# A nanobody against a Patescibacteria peptidase A2 domain-containing protein

The starting design is a 122-residue nanobody that meets its target, a peptidase A2 domain-containing protein from the Patescibacteria group, with all three CDR loops.

Target sequence: MPVTFPFKKEKSAIFGVIQRPIAEVLFQHTEKDLWQPITMLVDTGADYTLLPKFLASVLGVKLVKEVRVIVTKGVGGQSRVFLLKKAVRVKIGDFTRQIPVGFLDNNFIPPLLGRQAFLETFKVTFDRFTVTFE

Starting nanobody: QVQLQESGGGLVQPGGSLRLSCAASGFTSKLGLMSWVRQAPGEGREWVSDILVLDGYTYYADSVKGRFTIARDNVKNTLYLLMDSLKSDDTAVYYCARADPDEGFFNMSEYWGQGTQVTVSS

The binder's CDR1 and CDR2 lie mainly against a helical patch containing target Phe54, Ser57 and Val58. CDR3 shares that patch and reaches the strands around target Thr39 and the loop carrying target Asn107 and Phe108. Numbering is sequential along each chain, and both chains have an Asn107.

All structures and binding effects here come from computation, not measurement. Each step makes replacements in the incumbent, the best design so far, and is compared with it.

## CDR3 at the target's helix and loop

Step 1. Binder Phe105 rests against target Gln36, Phe54, Leu55 and Val58. Does the F105G variant lose affinity?

Result: No, predicted affinity is about the same, and the incumbent stays. Glycine only grazes target Phe54 and Pro111, and binder Gly104 loses its backbone hydrogen bond to target Thr39. New contacts, including a salt bridge from binder Asp55 to target Lys62, may compensate.

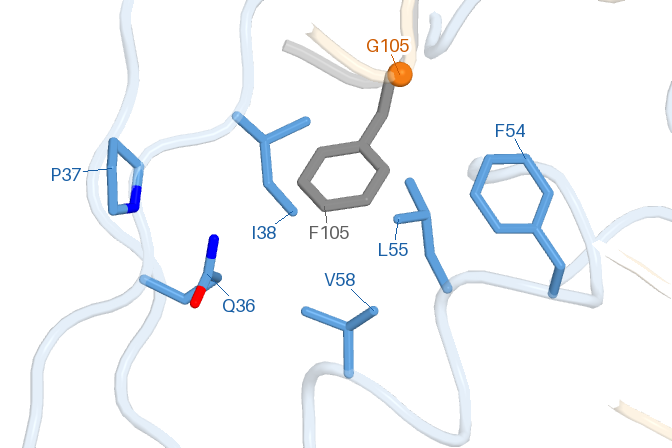
F105G, with the old side chain gray, the new residue orange and target residues, including Phe54, Leu55 and Val58, blue. Here and below, any dashes link polar atoms that lie close in one sampled model; the text goes by what most predictions agree on, which may be fewer bonds.

Step 2. Binder Ala99 touches target Phe108. What does A99R do to target engagement?

Result: Engagement is predicted to strengthen, and A99R is carried forward. Arginine keeps the Phe108 contact and hydrogen-bonds to the backbone of target Asn107, so its reach probably helps. Binder Trp47 also meets Phe108, while binder Asp50 trades its salt bridge with target Lys53 for a hydrogen bond to target Asn107 and escapes the like charge of target Asp105.

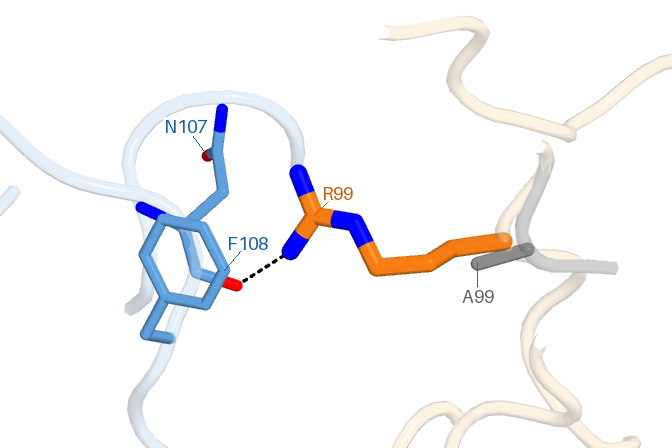
A99R beside target Asn107 and Phe108, with the old binder laid onto the new pose.

## Around the helical patch and the strands

Step 3. Binder Tyr59 lies against target Lys53 and Phe54. How does Y59W affect complex formation?

Result: Complex formation is predicted to be disfavoured, so tyrosine stays. Tryptophan touches the same residues, and the contacts do not explain the loss.

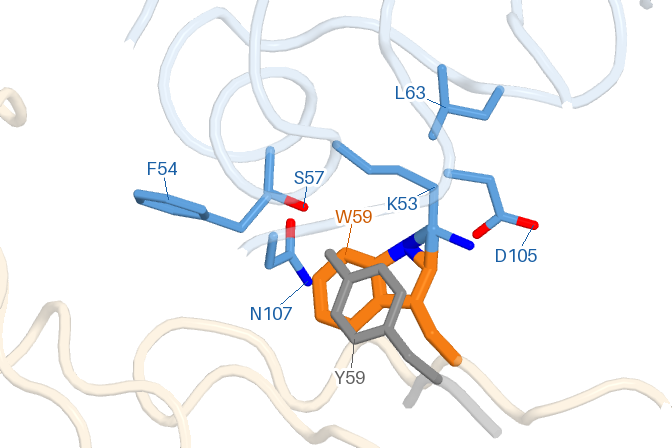
Y59W with target Lys53, Phe54 and their neighbours.

Step 4. Binder Glu103 has no steady target contact, while binder Asn107 hydrogen-bonds to target Glu10. Does E103D/N107T lose affinity?

Result: Yes, predicted affinity falls. Asp103 only brushes target Pro37, and Thr107 brushes target Lys8 and Glu10 without the hydrogen bond. The two effects cannot be separated.

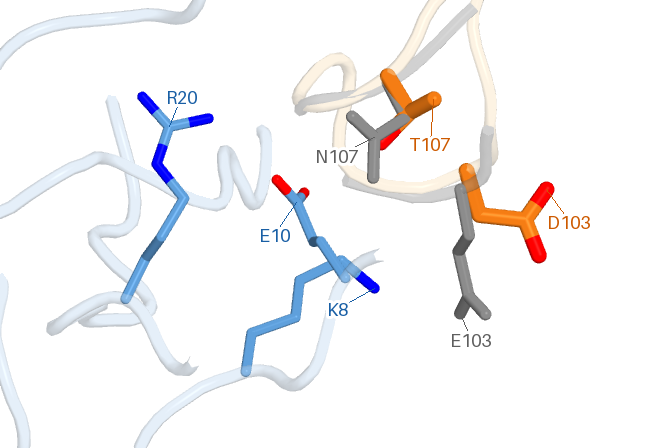
E103D/N107T with target Lys8, Glu10 and Arg20.

Step 5. In the incumbent, Leu31 of CDR1 makes no steady target contact. What is the consequence of L31Y for engagement?

Result: Much stronger engagement is predicted, and L31Y joins the incumbent. Tyrosine settles against target Val58, suggesting that the larger ring reaches a hydrophobic surface that leucine cannot hold steadily.

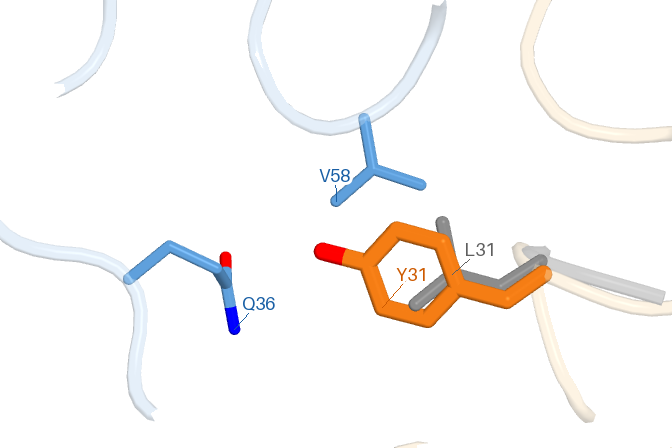
L31Y with target Gln36 and Val58.

## Contacts around target Phe54 and Phe108

Step 6. Binder Leu52 touches target Phe54, and binder Arg99 contacts target Phe108 and the Asn107 backbone. How does L52S/R99M affect complex formation?

Result: The complex is predicted to be less favoured. Ser52 scarcely reaches target Ser57, while Met99 keeps the Phe108 contact without the hydrogen bond. Lost packing, lost hydrogen bonding or both could be responsible.

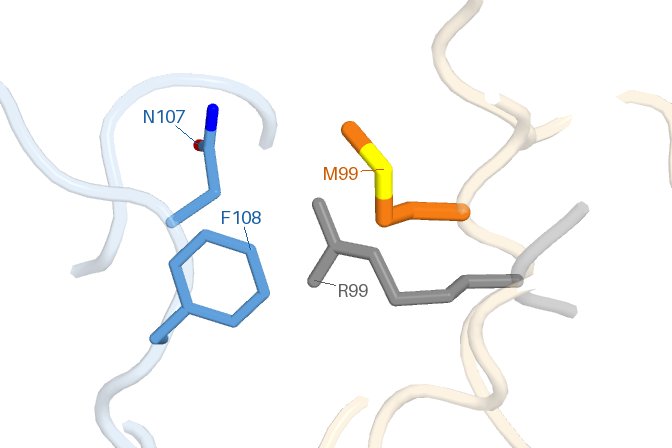
R99M with target Asn107 and Phe108.

Step 7. Leu33 in CDR1 sits against target Phe54 and Asn107. Does L33S lose affinity?

Result: Yes, modelled affinity drops. Serine makes no steady contact, and binder Asp50 and Arg99 lose their hydrogen bonds to target Asn107. Leucine's bulk probably supports this whole cluster.

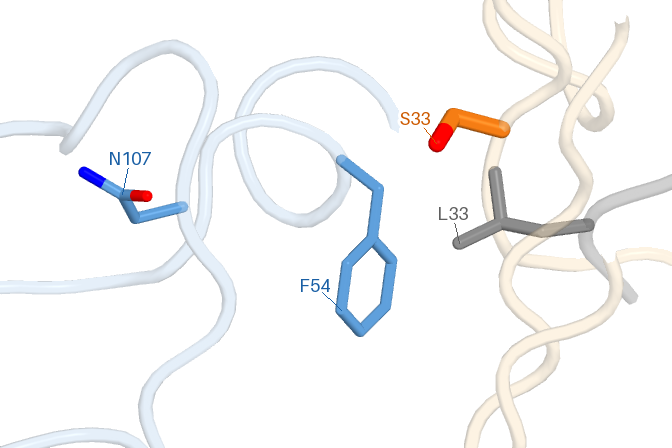
L33S with target Phe54 and Asn107.

Step 8. Binder Arg99 contacts target Asn107 and Phe108, and the binder's own Asn107 bonds to target Glu10. What does R99F/N107T do to engagement?

Result: Weaker engagement is expected. Phe99 still meets target Phe108, but both replaced positions lose their hydrogen bonds. A phenyl ring cannot supply arginine's bond, which may matter, though neither replacement is tested alone.

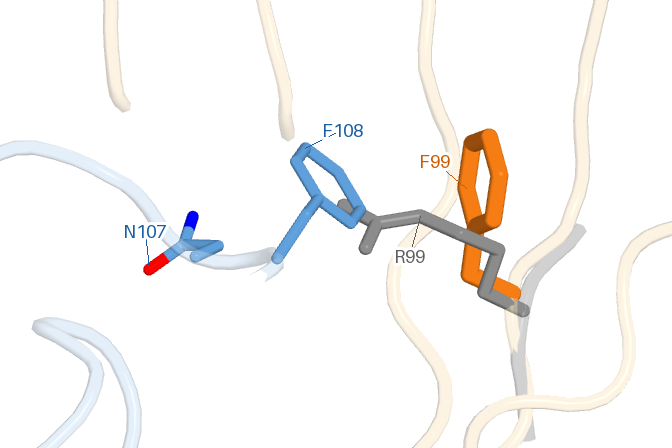
R99F with target Asn107 and Phe108.

## CDR3 on the strands, CDR2 on the helix

Step 9. Binder Phe106 nestles among target Lys8, Ile22, Thr39, Met40, Leu41 and Pro110, while Arg99 holds the target loop. How does R99F/F106L affect complex formation?

Result: Formation is predicted to be disfavoured. Leu106 retains only Lys8, Thr39 and Leu41, and Phe99 again lacks the hydrogen bond. A less well filled pocket may contribute, despite a new salt bridge from binder Asp102 to target Lys8.

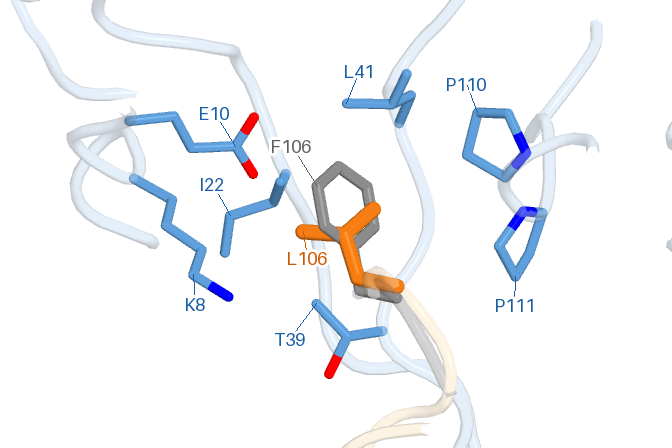
F106L amid target residues including Lys8, Ile22, Thr39, Leu41 and Pro110.

Step 10. Binder Leu52 touches target Phe54, and binder Asn107 bonds to target Glu10. Does L52A/N107T lose affinity?

Result: Yes, a loss is predicted. Ala52 has no steady contact, and Thr107 only skims target Lys8 and Glu10. Alanine seems too short to cover Phe54, although its share of the loss is uncertain.

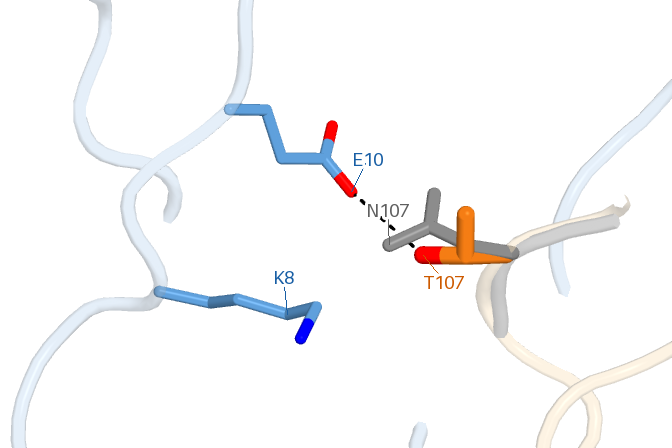
N107T with target Lys8 and Glu10.

Step 11. Binder Leu52 and Asn107 still contact target Phe54 and Glu10, respectively. What does L52S/N107S do to engagement?

Result: Far weaker engagement is predicted. Ser52 hydrogen-bonds to target Ser57, and Ser107 merely grazes target Phe108. Binder Trp47 and Asp50 also lose their contacts with the target loop, and the new bond apparently cannot repay these losses.

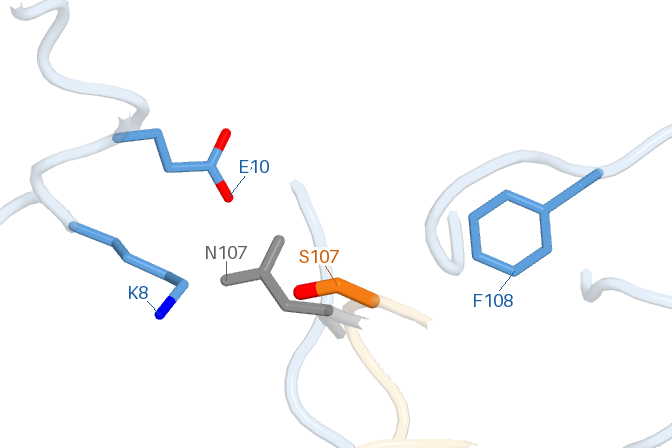
N107S with target Lys8, Glu10 and Phe108.

Step 12. Binder Asp55 hydrogen-bonds to target Ser57, and binder Gly104 pairs backbone to backbone with target Thr39. How does D55N/G104D affect complex formation?

Result: Formation is predicted to be strongly disfavoured. Both hydrogen bonds give way to simple packing and the pose shifts, although Asp104 gains a salt bridge with target Lys8. A side chain at 104 may disrupt the backbone pairing, but D55N could also contribute.

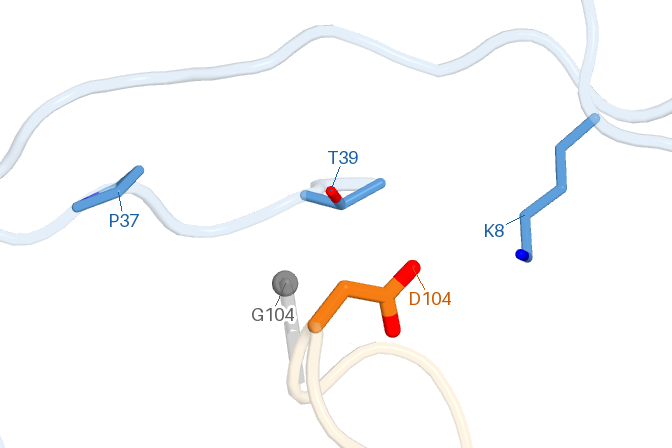
G104D with target Lys8, Pro37 and Thr39.

Step 13. Binder Tyr59 leans on target Lys53 and Phe54. Does Y59Q lose affinity?

Result: Yes, computed affinity falls sharply. Glutamine touches and hydrogen-bonds to Lys53 but leaves Phe54, and binder Leu33, Trp47 and Asp50 also lose contacts. The ring probably helps seat this face of the binder.

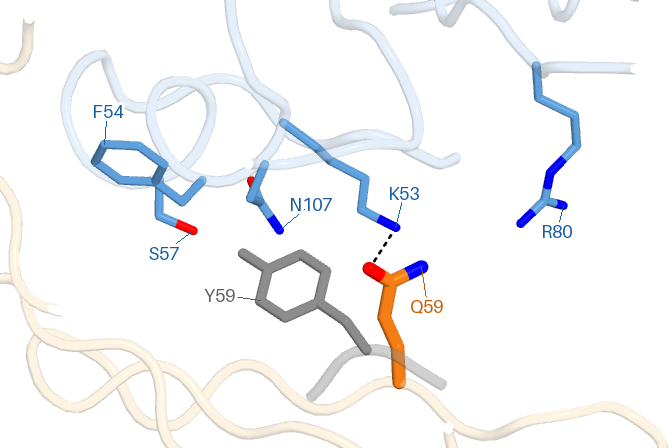
Y59Q with target Lys53, Phe54 and nearby residues.

Step 14. Binder Asn107 bonds to target Glu10, while binder Ser109 has no steady target contact. What does N107T/S109T do to engagement?

Result: Stronger engagement is predicted, and both replacements enter the incumbent. Thr107 only brushes target Lys8 and Glu10, Thr109 makes no steady contact, and binder Leu54 regains contact with target Ser57. These contacts do not clearly explain the gain, and neither replacement can take sole credit.

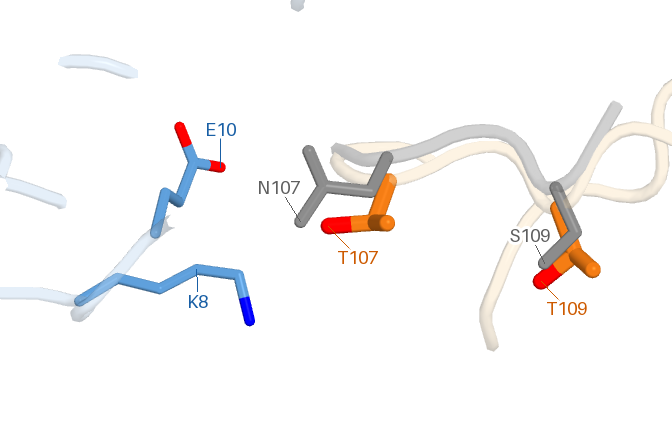
N107T/S109T with target Lys8 and Glu10.

Step 15. Binder Tyr59 now touches target Lys53, Phe54 and Asn107. How does Y59L affect complex formation?

Result: Formation is predicted to be disfavoured, so tyrosine remains. Leucine keeps Lys53 but exchanges the other contacts for target Asp105 and Asn106. A new hydrogen bond from binder Tyr57 to target Lys53 apparently does not compensate.

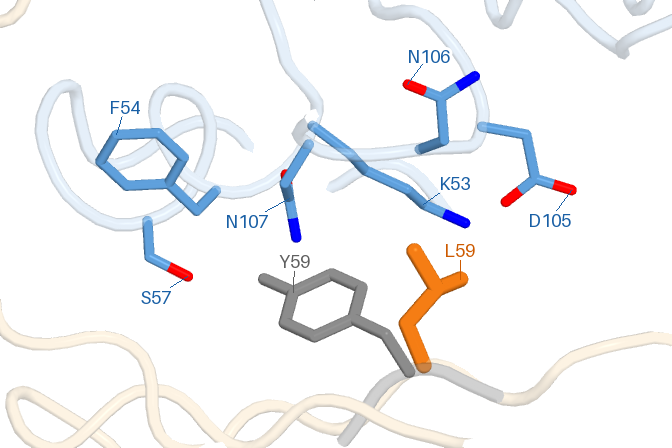
Y59L with target residues including Lys53, Phe54, Asp105 and Asn106.

## The whole interface

The best design carries L31Y/A99R/N107T/S109T and is predicted, in a confidently modelled pose, to bind far better than the start.

Final nanobody: QVQLQESGGGLVQPGGSLRLSCAASGFTSKYGLMSWVRQAPGEGREWVSDILVLDGYTYYADSVKGRFTIARDNVKNTLYLLMDSLKSDDTAVYYCARRDPDEGFFTMTEYWGQGTQVTVSS

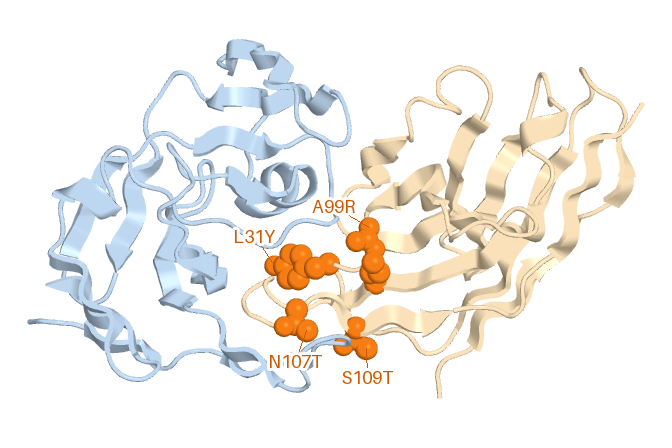
The final complex, with the target pale blue, the binder pale orange and side chains that differ from the start as orange spheres.

The predictions favour hydrophobic cover of the target's helical patch: binder Tyr31 on Val58, and binder Leu33, Tyr59 and probably Leu52 on Phe54. Position 59 seems to need tyrosine's particular shape, since tryptophan, glutamine and leucine all fare worse. At the target loop, they favour binder Arg99, which combines packing with a hydrogen bond to the backbone.

Along the strands, paired replacements suggest keeping binder Gly104 and the aromatic Phe106. Binder Phe105 tolerates glycine despite its contacts, and Thr107 is favoured only alongside Thr109 among the pairs tried. The predictions argue against small residues at binder positions 33 and 52, and against trading established packing or backbone pairing for a new polar contact.